# Fitting an antibody to 7,8-dihydroneopterin aldolase

A lysine in a loop of 7,8-dihydroneopterin aldolase, a folate-pathway enzyme from Pseudomonadota, meets both chains of the antibody Fv studied here. All structures and changes in binding are computed, not measured.

Target: MTLKNVLKLNSLRSETDLINKKSGYDLIFLNDFTLQANVGVYKHEKEKSQPIKINVVAKVRNPKKINDNNLQSVVCYNQISKKIKKIIKSGHTILLEKLAEKIFQECFKNKRIETMKIRLEKPEAIEGAAGAGIEVERSRIEK

Starting Fv: VH: EVQLVESGGGLVQPGGSLRLSCAASEFTFRFPIESWVRQAPGKGLEWVSVIYYLGETNYADSVKGRFTISRDNSKNTLYLQMNSLRAEDTGVYYCARTVTPERVYWGQGTLVTVSS VL: DIQMTQSPSSLSASVGDRVTITCQASQDIDSYLNWYQQKPGKAPKLLIFDASSLQTGVPSRFSASGSGTDFTFTISSLQPEDIATYYCHQYDEDSETFGQGTRLEIK

Predicted complex (target, then binder):
Amino acid sequence: MTLKNVLKLNSLRSETDLINKKSGYDLIFLNDFTLQANVGVYKHEKEKSQPIKINVVAKVRNPKKINDNNLQSVVCYNQISKKIKKIIKSGHTILLEKLAEKIFQECFKNKRIETMKIRLEKPEAIEGAAGAGIEVERSRIEK
Amino acid sequence: EVQLVESGGGLVQPGGSLRLSCAASEFTFRFPIESWVRQAPGKGLEWVSVIYYLGETNYADSVKGRFTISRDNSKNTLYLQMNSLRAEDTGVYYCARTVTPERVYWGQGTLVTVSS
Amino acid sequence: DIQMTQSPSSLSASVGDRVTITCQASQDIDSYLNWYQQKPGKAPKLLIFDASSLQTGVPSRFSASGSGTDFTFTISSLQPEDIATYYCHQYDEDSETFGQGTRLEIK
């Protein structure tokens, strides 16, 4: 990859960031956050934890504070990760869809989160597949 | 657009009970945060309770164990069951619905008077 | 619970004066803070959200700043219709807290 191509890619990302700042929103994410969870309907799933791979993207309102941007981002995704850990630690959930709804409720207590997309995968559920699961997106303001 | 109307206030003796209602006009938000806030005569605003979309609740310490917040989604109505009422519970009770930091809706308030 | 300490508890000023009200949180609440105006017999009216953002329809003489624990609300030129009680309000998640209020009067 040449220096010119790197500068071009960075320019495109910079314009995306500028547009988000003009709208008052940042995108916060967690990639491949893997936890051991008691989830699923089958007997073996009720008796033994399994890995769940979690991907989150959240559209978050950015307050108009110069010193808050980096600290806010760190707090926001740390907060989300702690909430997800708490929900998974709290007990068995039969359906991934219900697990997603619990995560949405807890995270949307933070009034700055406008939209959240969650991808939940069971990497071990289907032999031969890298993972199986759901991806759900919810917005605070919807019809 | 969104209108909240409280009802159910009145005069009650200490130790008694009242149930407040807050009816909302038909407008559905995905994740509303619904609250009760009260104000004693001549005093400031005091948050009382909150209920979240899937039914999780929280309470101010001053009412915990005596008050119960609940919701009937089919009637778009928020409730506050107030038991073991005390004189210090006297005040105007407002319901509030928060959607975003700038979209907060308040009712007009209903008066609760607790006295002998 | 987070305590909100508001100062002063009452204030008397002349039309055209600059008015400043402060609010201090017992712990860091970032910018999860609102400012409300309440007139007698009325529900609170939101003026400022997210510590510094002006609500739609609120006159530009109203402003606010701060983050963390220390917050300031300002009316740049007091008008007769600004007579009210003003409250700060924190909404950092599981619970909410109001300041005790500032009663604003015209001399």

That lysine is K111. Antibody residues are marked VH or VL and numbered sequentially along each chain; unmarked residues are the target's. Each mutant is compared with the baseline, the best design so far.

## 1. What happens with VH R30W/E102Y and VL Y32W?

VH R30 lies against the like-charged R138, VH E102 forms a salt bridge with R61, and VL Y32 hydrogen-bonds to N110 and rests on R112. Predicted affinity is lower. The mutant cannot be placed reliably, so a lost charge pair or added bulk are only possible causes.

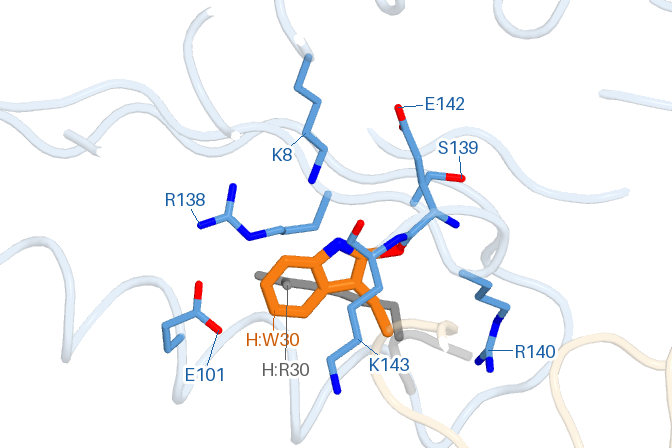
VH R30W near R138 and E142, with the old side chain gray, the new one orange and target residues blue. In every panel, a dashed line is a polar contact in that particular model; a bond that most other predictions lack is treated as absent in the text.

## 2. How does VH Y52T/L54T with VL E96G fare?

In CDR-H2, VH Y52 covers Q105 and K109, while VH L54 contacts E101 and Q105. VL E96 pairs with K111. The modelled interaction gets much weaker. No dependable pose emerges, but smaller side chains plausibly give up both helix packing and a salt bridge.

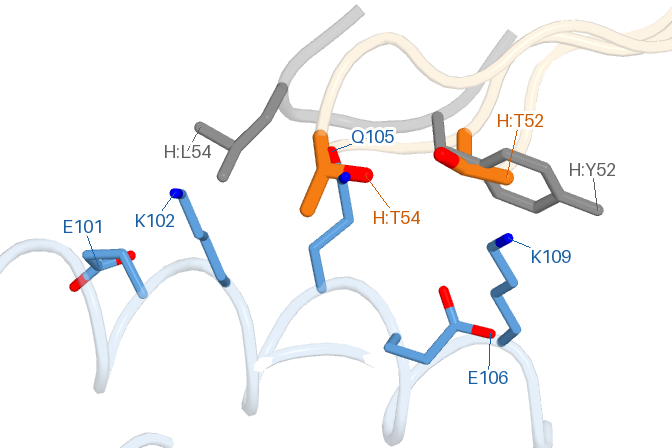
VH Y52T/L54T, overlaid on the baseline pose, near E101, Q105 and K109.

## 3. What does VH I33G/T100S/R103S do?

VH I33 leans on K111 and VH T100 on R140; VH R103 only grazes I141. The combination is expected to reduce affinity. Its placement is uncertain, though trimming these side chains may leave gaps against the target's loops.

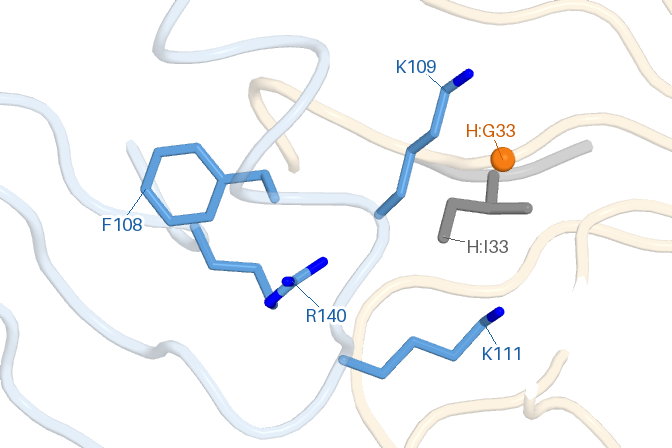
VH I33G near F108, K111 and R140.

## 4. How does the helix take VH Y52V/L54F?

VH Y52 and VH L54 both sit against the helical Q105, the latter also bonding to it through the backbone. Predicted affinity is lower. Without a trustworthy pose, the loss of one ring cannot be separated from the arrival of another.

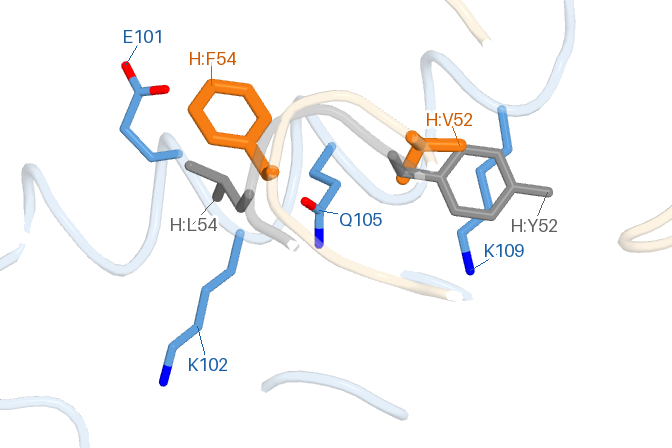
VH Y52V/L54F, overlaid on the baseline pose, near E101, Q105 and K109.

## 5. What about VH L54F alone?

Only the leucine against E101 and Q105 changes. This is expected to reduce affinity sharply, more than when VH Y52V accompanies it. The geometry is unresolved, but a rigid ring may fit poorly here, especially beside the bulky VH Y52.

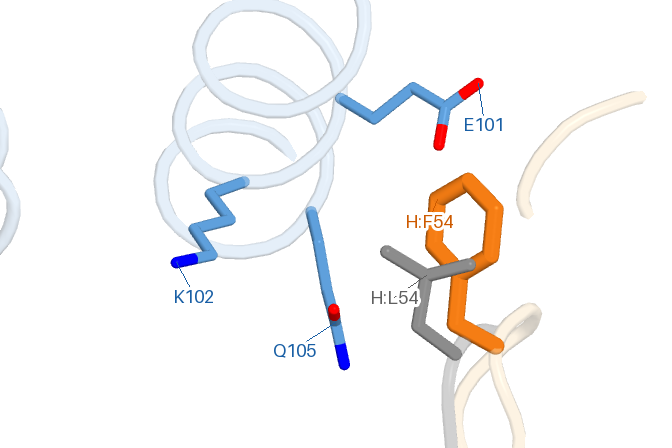
VH L54F near E101, K102 and Q105.

## 6. What comes of VH T28L with VL S31D?

VH T28 brushes E142 and K143, and VL S31 hydrogen-bonds to R112. The modelled interaction gets weaker. An aspartate might seem suited to arginine, but no reliable structure shows such a pair, and either substitution could be responsible.

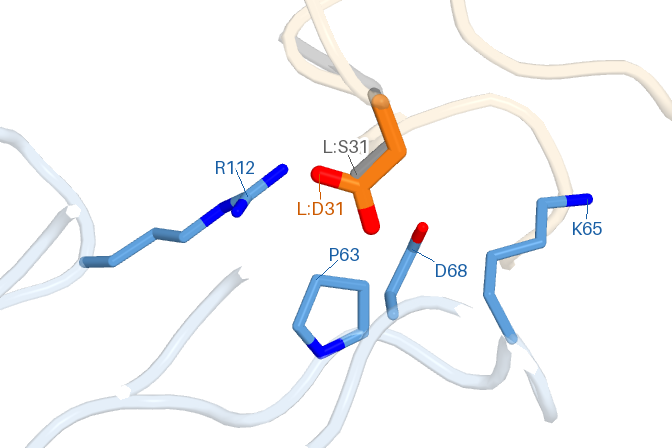
VL S31D, overlaid on the baseline pose, near P63, D68 and R112.

## 7. How does VH R30T/E56F/T100N compare?

VH R30 contacts R138 and VH T100 contacts R140, while VH E56 forms a salt bridge with K109 close to the acidic E106. Predicted affinity is far lower. The binding mode is unclear; phenylalanine's inability to pair with K109 may contribute.

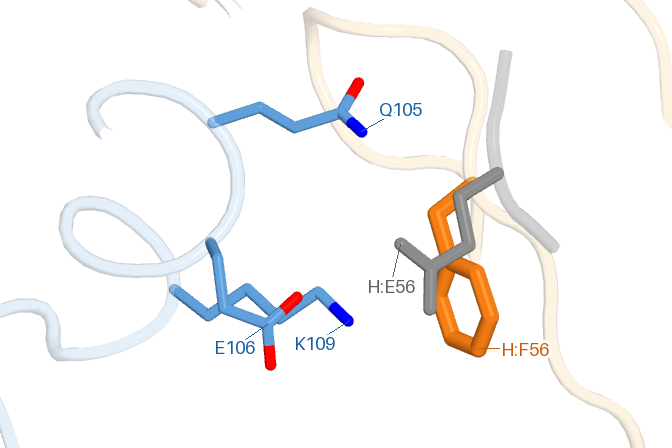
VH E56F, overlaid on the baseline pose, near Q105, E106 and K109.

## 8. What is the effect of VH T100I?

This CDR-H3 threonine rests against R140. With isoleucine, the modelled interaction gets stronger, and the mutant becomes the baseline. The new side chain reaches I141 as well, so added nonpolar contact is a likely reason. Nearby, VH T98 gains a hydrogen bond to K111, while VH V99 loses its backbone bond to R140.

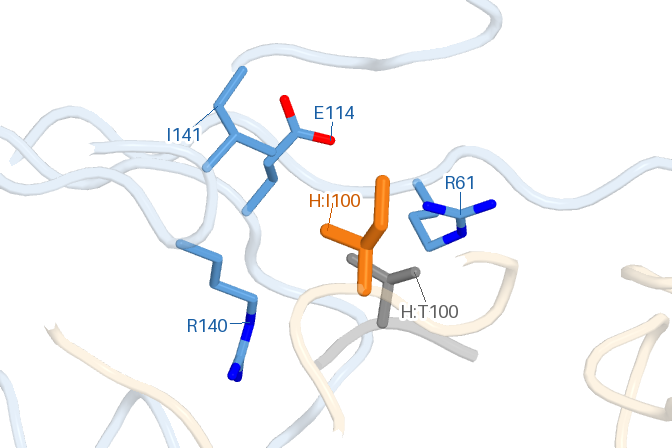
VH T100I near E114, R140 and I141.

## 9. Where does VH I33L with VL S31G lead?

VH I33 lies against K111, and VL S31 now only skims K64. The pair is expected to enhance affinity, and both are carried forward. Leucine keeps the K111 contact and glycine hardly meets P63. VL Y32 settles onto P63 and VL D94 gains a salt bridge with K83, although VH T98 loses its hydrogen bond. The benefit may come from this resettling of the light chain.

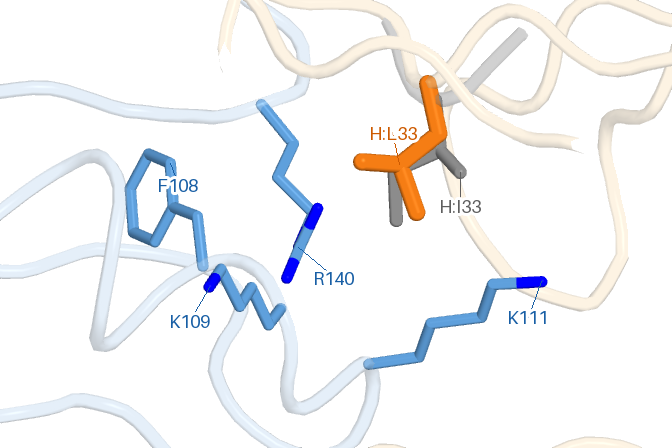
VH I33L near F108, K111 and R140.

## 10. What follows from VH F29Q/T98W/I100Y?

VH F29 contacts I141 and K143, VH T98 contacts K111, and VH I100 lies against E114, R140 and I141. Predicted affinity is much lower. The new tyrosine hydrogen-bonds to E114, and the tryptophan and glutamine both reach R140, but the pose shifts and VH R30 lets go of E142 and K143. The local gains apparently do not repay that lost grip.

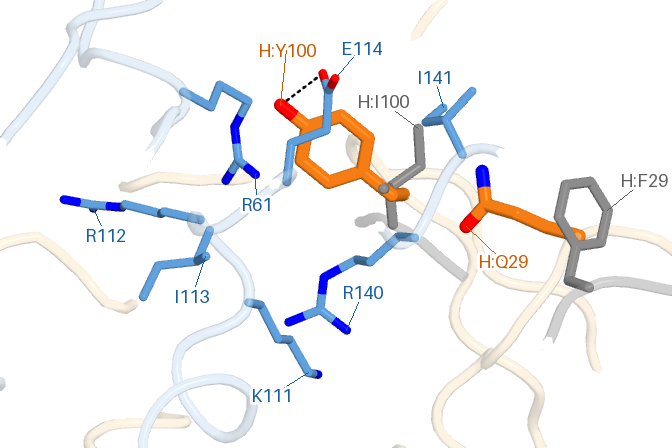
VH F29Q/I100Y near R61, E114, R140 and I141.

## 11. What does VH G55D/E56S change?

VH G55 bonds to Q105 through the backbone; VH E56 hydrogen-bonds to Q105 and pairs with K109. The modelled interaction gets weaker. Both positions still bond to Q105, but serine offers K109 only a neutral hydrogen bond, which probably costs attraction. Contacts of VH Y53 with F104, VH T98 with K111 and VL D94 with K83 also disappear.

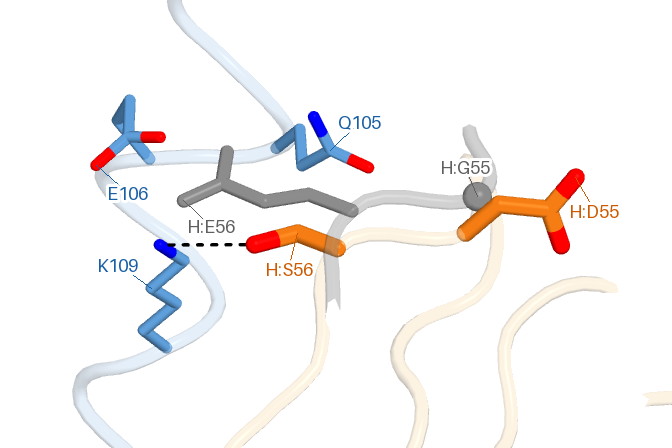
VH G55D/E56S near Q105, E106 and K109.

## 12. How does VH E102W with VL Y32D turn out?

VH E102 pairs with R61. VL Y32 nestles among R61, P63, Q72 and R112, hydrogen-bonding to Q72 and the R61 backbone. The substitutions are expected to reduce affinity greatly. No convincing pose results, but removing both a salt bridge and a well-surrounded ring could undo the hold around R61.

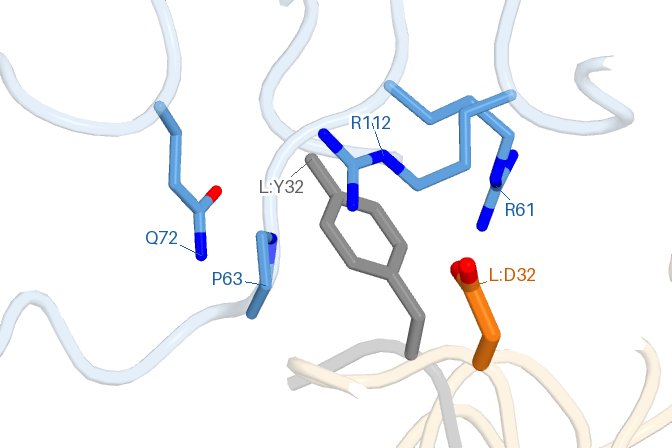
VL Y32D near R61, P63, Q72 and R112.

## 13. What if VH L33I restores the original residue?

VH L33 rests on K111. Predicted affinity is essentially unchanged, and the baseline keeps leucine. Isoleucine makes the same contact, with some polar contacts rearranging elsewhere. The two seem interchangeable, which points to VL S31G as the source of mutant 9's gain.

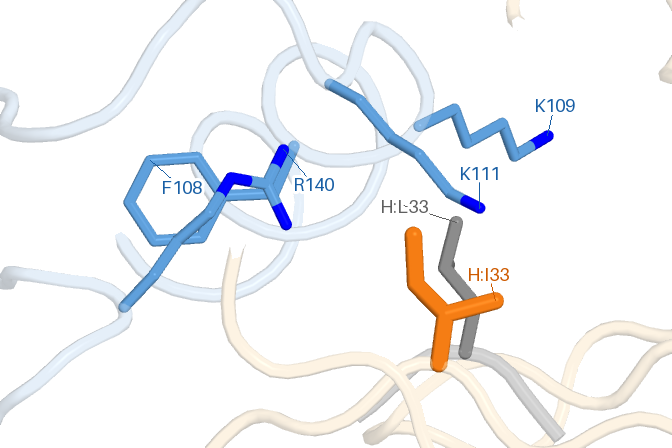
VH L33I near F108, K111 and R140.

## 14. What does VH R30N bring?

In this baseline, VH R30 lies along E142 and K143, holding E142 by a salt bridge and a backbone hydrogen bond. The modelled interaction gets far weaker. Asparagine bonds instead to the backbone of S139 and R140, and VH F29 leaves I141 and K143. Arginine's length and charge appear to keep CDR-H1 aligned with the target's tail.

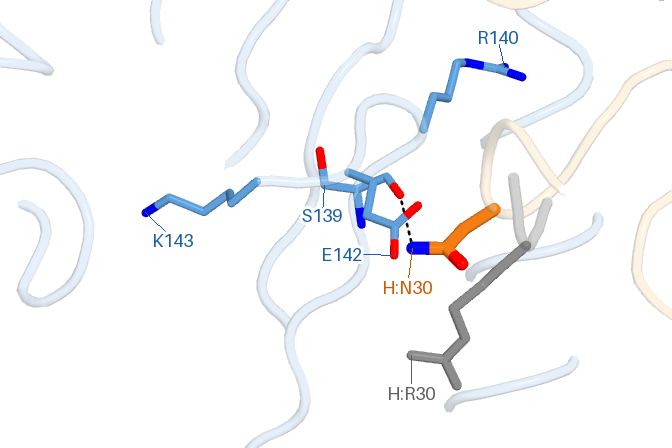
VH R30N near S139, R140, E142 and K143.

## 15. What results from VH T98D/I100T with VL D30G?

VH T98 touches K111, VH I100 contacts E114, R140 and I141, and VL D30 is at the fringe near N70 and Q72. Predicted affinity is higher, and all three substitutions are kept. The new aspartate forms a salt bridge with K111, while the threonine and glycine make only glancing contact. VH V99 now meets R140, and VH Y53 bonds to the E101 backbone. The new charge pair may outweigh the packing surrendered by isoleucine, though no mutant isolates it.

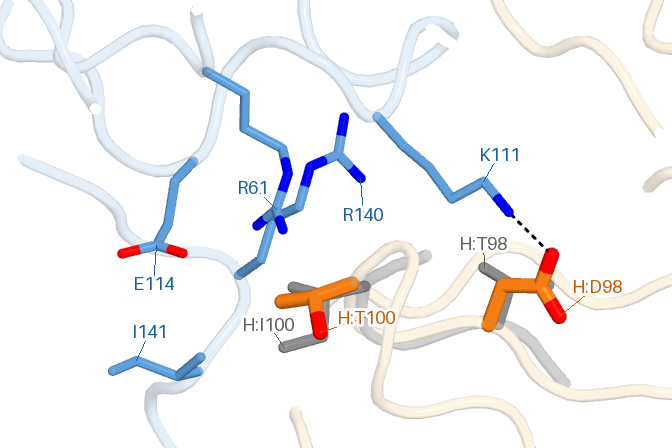
VH T98D/I100T near K111, R140 and I141.

## What does this target want from a binder?

The best design is mutant 15, which differs from the start by VH I33L/T98D and VL D30G/S31G. Its predicted affinity is far higher, and its interface is modelled with confidence.

Final Fv: VH: EVQLVESGGGLVQPGGSLRLSCAASEFTFRFPLESWVRQAPGKGLEWVSVIYYLGETNYADSVKGRFTISRDNSKNTLYLQMNSLRAEDTGVYYCARDVTPERVYWGQGTLVTVSS VL: DIQMTQSPSSLSASVGDRVTITCQASQDIGGYLNWYQQKPGKAPKLLIFDASSLQTGVPSRFSASGSGTDFTFTISSLQPEDIATYYCHQYDEDSETFGQGTRLEIK

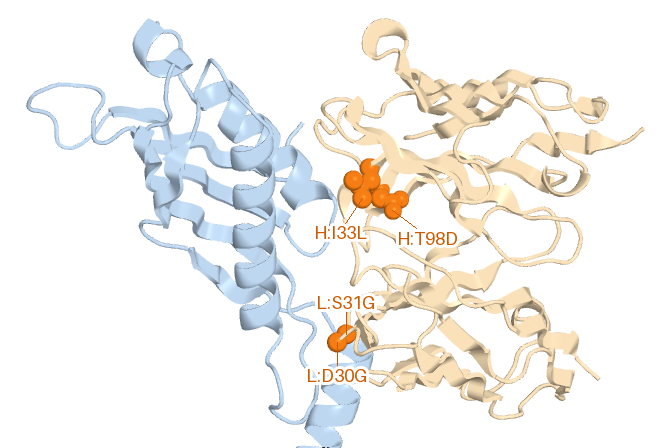
The final complex, with the target pale blue, the antibody pale orange and side chains that differ from the start as orange spheres.

The predictions favor acidic partners for this largely basic surface: VH D98 and VL E96 at K111, VH E56 at K109, VH E102 at R61, and VL D92 and VL D94 at R112 and K83. Beside K111, either leucine or isoleucine suits VH position 33.

They also favor VH Y52 and VH L54 against the Q105 helix, a tyrosine at VL position 32 beside P63, and glycine next to it at VL position 31. At the tail, VH R30 supplies a long, positive partner for E142, with the VH F29 ring against I141 and K143. VH position 100 accepts isoleucine or threonine, depending on context.

The clearest things to avoid are phenylalanine at VH position 54 and asparagine at VH position 30, each predicted to be very costly alone. Trading salt-bridging glutamates for aromatic or small neutral residues also goes with weaker predicted binding, although that evidence comes only from combined substitutions.